We began with a nanobody of 124 residues, seated against a largely helical surface of its target, an AraC family transcriptional regulator from Sphingobacteriaceae.

Here is the target: MLKAAKILEEQMTQKFPGVNALATSVQVSPSKLKRDFKKEHGLTPLEYFRTRQIIYITGMLNGRQKTIKELAMMLGFKKISAFSVWYRKISGTDII

And the starting design: QVQLVESGGGMVQPGGSLRLSCAASGFTFSKAGMSWVRRAPGKGPEWVSTIFYKGGRTSYADSVKGRFTISRDNAKNTLYLQMNSLKPEDTALYYCTAFRPGDSSEPGGIRVYWGQGTQVTVSS

A model of the two together, with the target as the first chain:
Amino acid sequence: MLKAAKILEEQMTQKFPGVNALATSVQVSPSKLKRDFKKEHGLTPLEYFRTRQIIYITGMLNGRQKTIKELAMMLGFKKISAFSVWYRKISGTDII
Amino acid sequence: QVQLVESGGGMVQPGGSLRLSCAASGFTFSKAGMSWVRRAPGKGPEWVSTIFYKGGRTSYADSVKGRFTISRDNAKNTLYLQMNSLKPEDTALYYCTAFRPGDSSEPGGIRVYWGQGTQVTVSS
């Protein structure tokens, strides 16, 4: 049973919990988690987590529900510039 | 140029059904994961369902499991959402998204594209 995807969804506004911590939470080895998660979802746990984060960030910006500053603060960035650099790194696209 | 164009929205009574389509162009559709995301009036975006390009695995939000079915036709570059047993709380603007892992310099990097959305309204 993989509850790992739900944990990642619930934590998408925080840091990635790490494969070891995630594996402990679902009572499997890190190797088994990585293998089974990719088999079930077609993505690594980190890729899955980033997919949900980017969907959330882009949706909030496009829907004008949050400003860039609000999202940066929510995600734990102290500077908007740091958030912008991070977003470009993980998405391949600048914040609009 | 990437384009995602949603269609098939409309007004339906509770208990009814609709089938949404998303026509995709400007990228290799068969190598992209696809998602449906919805936004109800005054609410933030809510993930609905994902279909992965590898193995055709699907996943759903708990709120739609058993009622909605995501599918894709790689030959037609089209994503679908079959929505059955519709409820007033399913009323929202439904967006098609596409994503590809591994294109950034960061591990876990994901490129995501969005359509403009199609409106679904469920009311008596």
């Amino acid at each position: 049973m993989l509850k790992a995807a739900k944990i990642l969804e619930e934590q998408m506004t925080q840091k990635f919990p790490g494969v070891n911590a995630l594996a402990t939470s679902v009572q499997v080895s890190p190797s088994k988690l990585k293998r089974d998660f990719k088999k079930e979802h077609g993505l690594t746990p980190l890729e899955y987590f980033r997919t949900r984060q980017i969907i959330y960030i882009t949706g909030m910006l496009n829907g004008r529900q949050k400003t860039i500053k609000e999202l940066a603060m929510m995600l734990g960035f102290k500077k908007i510039s740091a958030f912008s650099v991070w977003y470009r790194k993980i998405s391949g696209t600048d914040i609009i | 140029q990437v384009q995602l164009v949603e269609s098939g929205g409309g007004m339906v009574q509770p208990g009814g059904s609709l089938r949404l389509s998303c026509a995709a162009s400007g990228f290799t559709f068969s190598k992209a994961g696809m998602s449906w995301v919805r936004r109800a009036p005054g609410k933030g975006p809510e993930w609905v369902s994902t279909i992965f390009y590898k193995g055709g695995r699907t996943s759903y939000a708990d709120s739609v499991k058993g009622r909605f079915t995501i599918s894709r036709d790689n030959a037609k570059n089209t994503l679908y959402l079959q929505m059955n047993s519709l409820k007033p709380e399913d009323t929202a603007l439904y967006y098609c998204t596409a994503f590809r892992p591994g294109d950034s310099s960061e591990p876990g990097g994901i490129r995501v594209y969005w359509g403009q959305g199609t409106q679904v309204t469920v009311s008596s």

Every structure and binding outcome here was computed, with no affinity measurement behind it. Numbering runs sequentially along each chain, without an antibody scheme.

The nanobody's framework residues Val37, Pro45, Trp47 and Trp114 lay along the target helix spanning Arg52 to Met60, while its Asp62 formed a salt bridge with target Lys6. Among the binding loops, CDR2 met the target around Glu40 and His41, and CDR3 reached from target Leu43 and Thr51 across to Lys89 through Gly92.

## Mutant 1: R57K

In CDR2, Arg57 rested against target Glu40 and hydrogen-bonded to its backbone. R57K was a probable wash in predicted binding. Lysine kept the contact without the hydrogen bond, suggesting that bond contributed little. Arginine stayed.

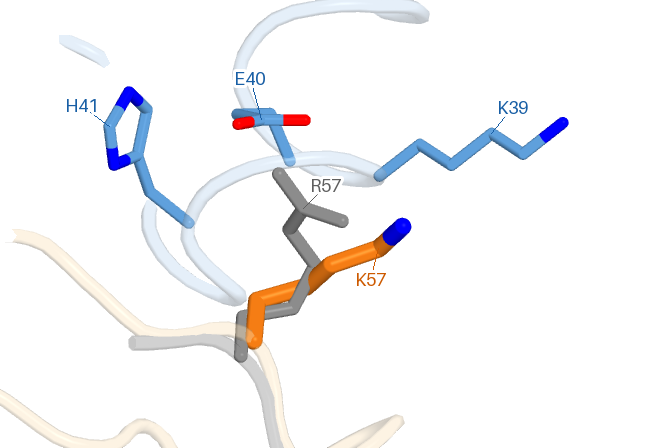
R57K beside target Lys39, Glu40 and His41, with the old side chain gray, the new one orange and the target blue. These views use one predicted model apiece and draw its polar contacts as dashes; the discussion ignores those that don't recur across predictions.

## Mutant 2: F99R/R111S

In CDR3, Phe99 lay against target Thr51, and Arg111 against target Ser91 and Gly92. With F99R/R111S, predicted binding went down, and the pair was dropped. No reliable pose emerged. Burying a charge where a ring had been might be costly, but this mutant alone could not separate the changes.

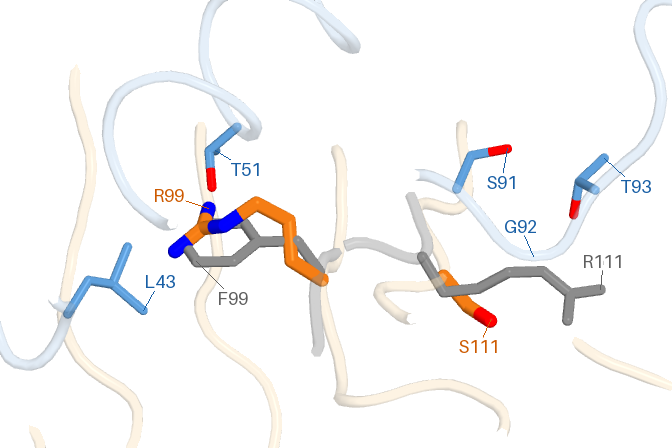
F99R/R111S laid onto the earlier pose, near target Leu43, Thr51 and Ser91.

## Mutant 3: R111S

Next came R111S alone, removing the long side chain beside target Ser91 and Gly92. Predicted affinity stood about level with the working design's, and the change was not kept. Serine only grazed Ser91, and binder Arg57 lost its hydrogen bond. This tolerance pointed to F99R, alone or in combination, as the likely source of the previous loss.

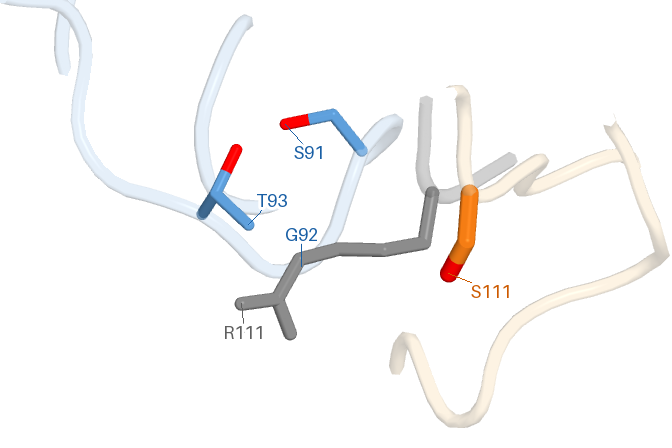
R111S beside target Ser91, Gly92 and Thr93.

## Mutant 4: G109A

Gly109 in CDR3 had just brushed target Ile90. With G109A, computed affinity improved, making this the working design. Alanine settled against Ile90, although binder Phe52 lost target Leu43 and binder Ser104 lost a hydrogen bond to target Lys89. The methyl group plausibly filled a small hydrophobic gap or steadied the loop.

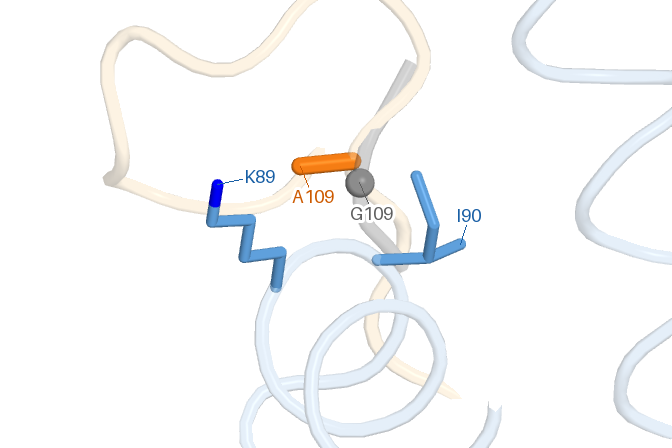
G109A beside target Lys89 and Ile90.

## Mutant 5: F52S

The ring of CDR2's Phe52 leaned on target His41 and Tyr48. When F52S was introduced, modelled binding was essentially unchanged. Serine made only a glancing contact with target Glu40, so the ring's packing seemed dispensable. The working design kept phenylalanine.

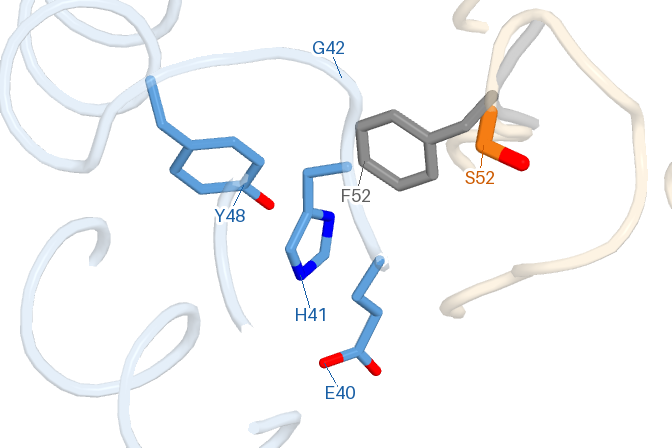
F52S near target Glu40, His41 and Tyr48.

## Mutant 6: R111W

By now, binder Arg111 only skimmed target Ser91 and Gly92. Against the working design, R111W was predicted to be weaker and was set aside. Tryptophan actually pressed more closely on both residues. Perhaps this small, polar patch offered little reward for a bulky ring.

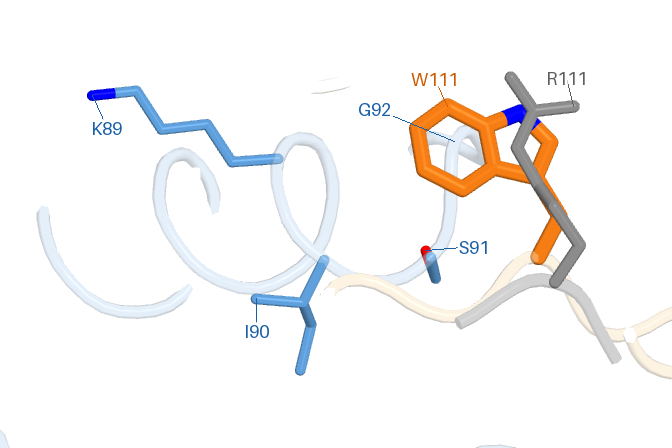
R111W beside target Lys89 through Gly92.

## Mutant 7: I110S

Ile110 in CDR3 nestled among target Leu43, Arg50, Thr51 and Ile54, its backbone hydrogen-bonded to that of target Ile90. I110S was a probable impairment, a large one by prediction, and was discarded. The complex could not be modelled with confidence. A small polar side chain presumably took away a central hydrophobic anchor.

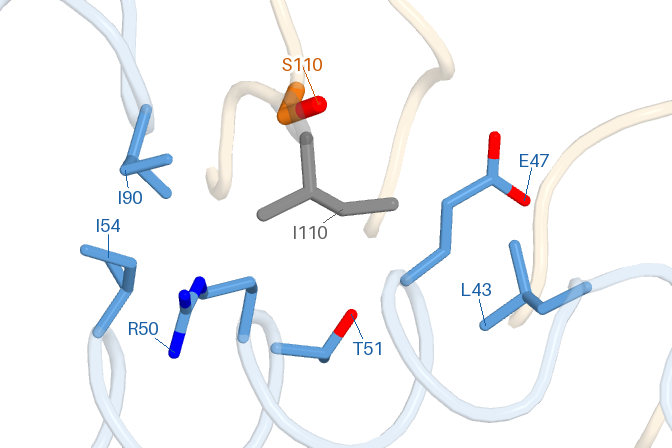
I110S laid onto the earlier pose, among target Leu43, Arg50, Thr51 and Ile90.

## Mutant 8: R111F

R111F put a ring where the binder's arginine lightly touched target Ser91 and Gly92. Predicted binding went down, so arginine remained. Phenylalanine lay against both residues, while binder Glu106 lost contact with target Lys89. As with tryptophan, aromatic bulk seemed poorly matched to this patch.

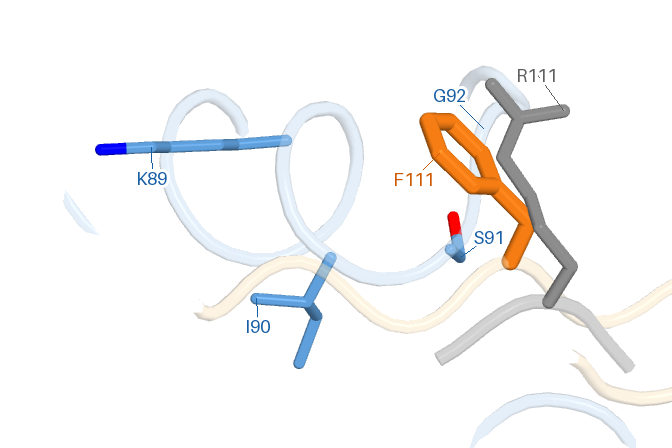
R111F beside target Lys89 through Gly92.

## Mutant 9: P101H

Pro101 in CDR3 sat against target Leu43 and Glu47. After P101H, computed affinity stood roughly level with the working design's, and proline stayed. Histidine kept both contacts. Changes elsewhere may have cancelled out: for instance, binder Trp114 gained a hydrogen bond to target Thr58, while binder Glu106 parted from target Lys89.

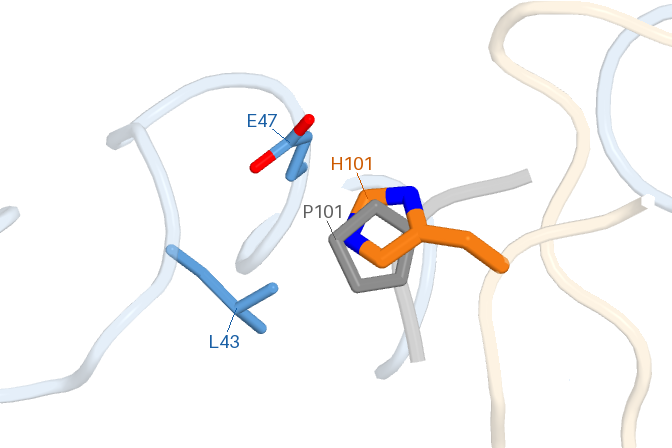
P101H beside target Leu43 and Glu47.

## Mutant 10: F99Y/I110L

Binder Phe99 and Ile110 shared target Leu43 and Thr51, with the isoleucine also meeting target Arg50, Ile54 and Ile90. With F99Y/I110L, predicted affinity diminished sharply, and neither change survived. There was no dependable pose to inspect. An added hydroxyl and a shifted branch are modest changes, hinting at a site sensitive to shape, though either could have been responsible.

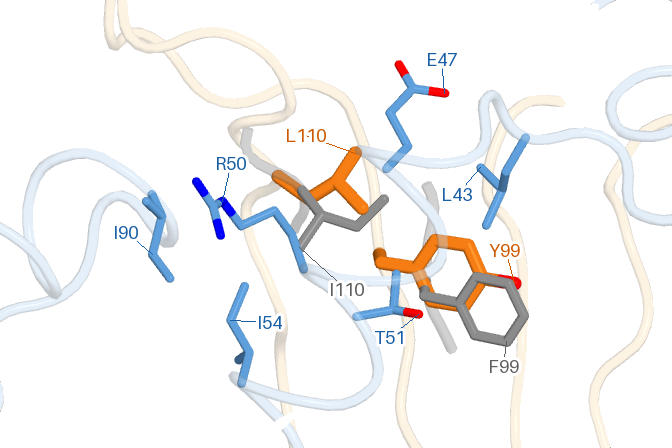
F99Y/I110L among target Leu43, Arg50, Thr51 and Ile54.

## Mutant 11: G102L

Gly102 in CDR3 had no lasting contact with the target. When G102L was introduced, predicted binding improved greatly, and it joined G109A in the working design. Leucine reached target Ser91, and binder Arg111 came to rest on target Thr93. The new side chain probably covered unused surface, and replacing glycine may also have restrained the loop.

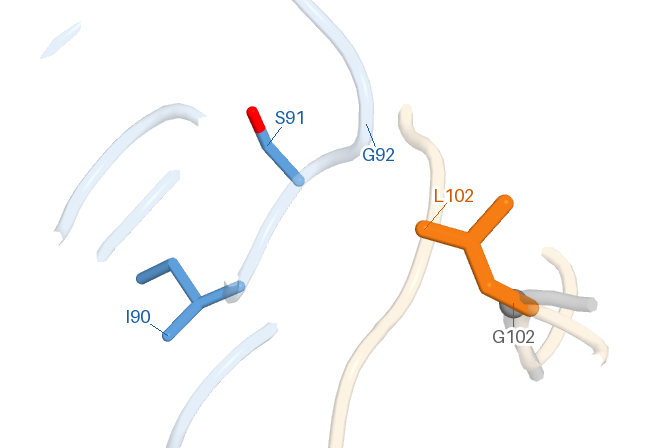
G102L beside target Ile90, Ser91 and Gly92.

## Mutant 12: A109T/R111S

Binder Ala109 lay on target Ile90, and binder Arg111 on target Thr93. Against the working design, A109T/R111S was computed to be far weaker and was rejected. Threonine merely brushed target Lys89 and Ile90, and serine grazed target Ser91. Binder Leu102 lost its Ser91 contact, while binder Ile110 traded target Leu43 for Ile54. Branched threonine may have displaced the loop, but R111S had been tolerated only in an earlier design, so neither change could be singled out.

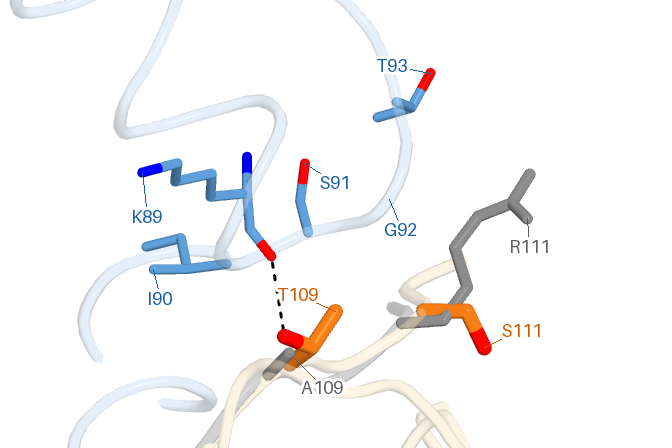
A109T/R111S beside target Lys89 through Thr93.

## Mutant 13: A109L

A109L enlarged the binder side chain resting on target Ile90. The prediction was a large impairment, so alanine stayed. Leucine contacted target Lys89 and Ile90, and new polar bonds formed to that lysine, but binder Arg57 and Asp62 lost salt bridges to target Glu40 and Lys6. Those distant losses suggested that the extra bulk had shifted the whole nanobody.

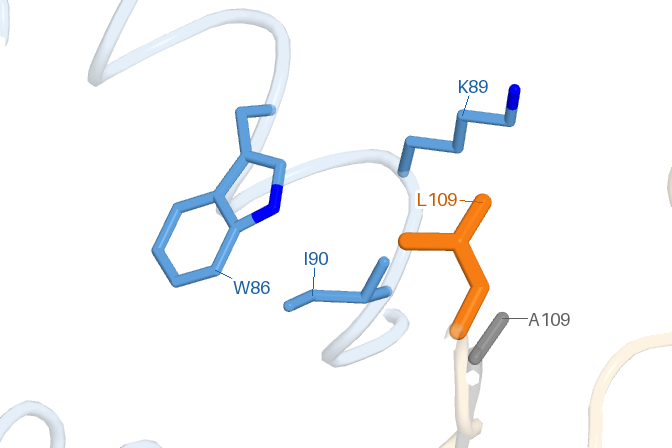
A109L beside target Trp86, Lys89 and Ile90.

## Mutant 14: P107E/I110H

In CDR3, Pro107 scarcely reached target Leu46, while Ile110 met target Leu43, Glu47, Arg50, Thr51 and Ile90. With P107E/I110H, predicted binding fell steeply, and both were dropped. The pose was uncertain. Polar histidine may have suited the anchor site poorly, though losing proline's rigidity could also have mattered.

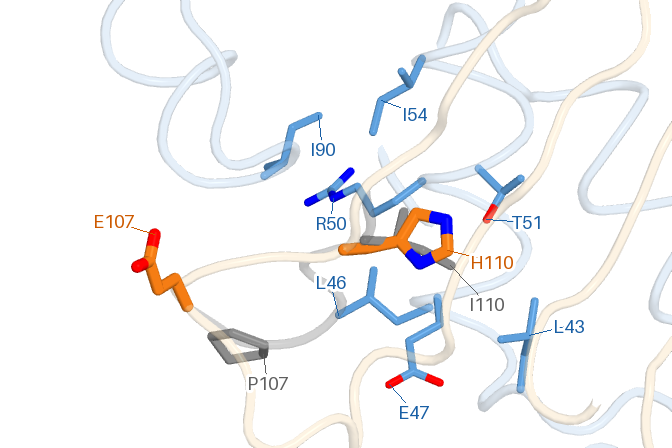
P107E/I110H laid onto the earlier pose, near target Leu43, Leu46, Arg50 and Thr51.

## Mutant 15: S35G/T50Q

Neither Ser35 in CDR1 nor Thr50 in CDR2 touched the target consistently. After S35G/T50Q, predicted affinity stood above the working design's, and both were carried forward. Glutamine hydrogen-bonded to the backbone of target His41, while glycine made no steady contact. Among other shifts, binder Pro45 gained target Ile55 and Tyr56. Glutamine's longer reach may have helped, perhaps with glycine making room, but neither was tested alone.

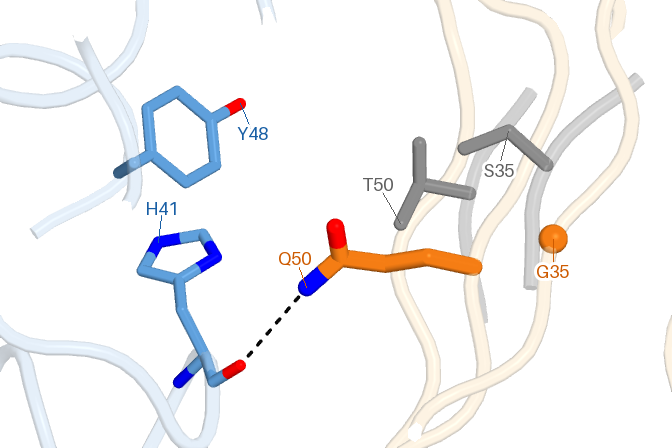
S35G/T50Q near target His41 and Tyr48.

## Mutant 16: F52N/I110A

Binder Phe52 now rested on target Gly42, and binder Ile110 on target Leu43, Arg50 and Thr51. With F52N/I110A, computed affinity diminished greatly, and the pair was discarded. Asparagine found no stable contact, and binder Gln50 lost its hydrogen bond. Alanine kept the backbone bond to target Ile90 but none of the packing. Since position 52 had earlier tolerated serine, the shrunken anchor seemed the likelier cause, though this was not isolated.

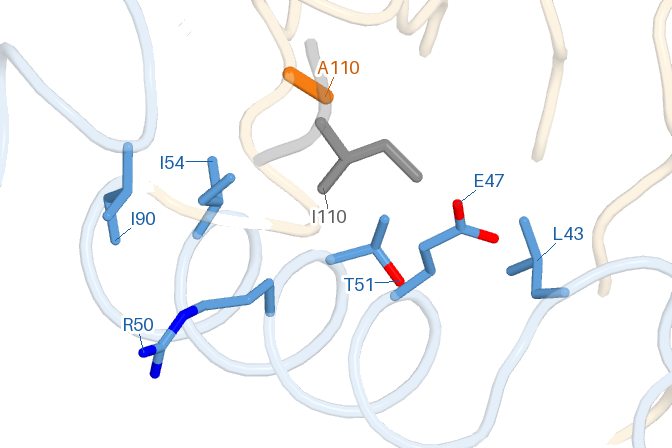
I110A among target Leu43, Arg50, Thr51 and Ile90.

## What the target wanted

The best design carried S35G/T50Q/G102L/G109A. It was predicted to bind far better than the start, with a confidently modelled interface.

Here is its sequence: QVQLVESGGGMVQPGGSLRLSCAASGFTFSKAGMGWVRRAPGKGPEWVSQIFYKGGRTSYADSVKGRFTISRDNAKNTLYLQMNSLKPEDTALYYCTAFRPLDSSEPGAIRVYWGQGTQVTVSS

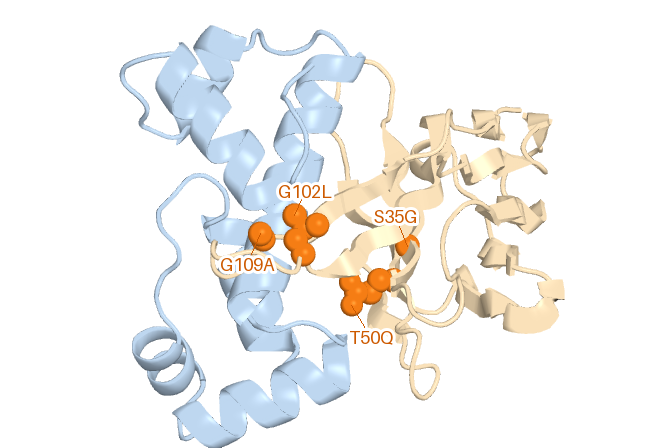
The whole final complex, target pale blue and binder pale orange, with side chains that differ from the start as orange spheres.

The predictions favored a hydrophobic core in CDR3, with Ile110 and probably Phe99 against the target surface around Leu43 and Thr51. Beside it, the framework's nonpolar residues lay along the target helix around Ile55, though they were never varied. The predicted gains came from a small alanine at binder position 109 against target Ile90, a leucine at 102 reaching target Ser91, and a glutamine at 50, paired with glycine at 35, bonding to the backbone of target His41.

Binder positions 52, 57 and 101 each tolerated a substitution, and 111 accepted polar serine in the starting design. The predictions argued against aromatic rings at 111, side chains larger than alanine at 109 and, tentatively, charge at 99. Above all, they favored keeping Ile110, since every mutant that replaced it was predicted to bind far more weakly.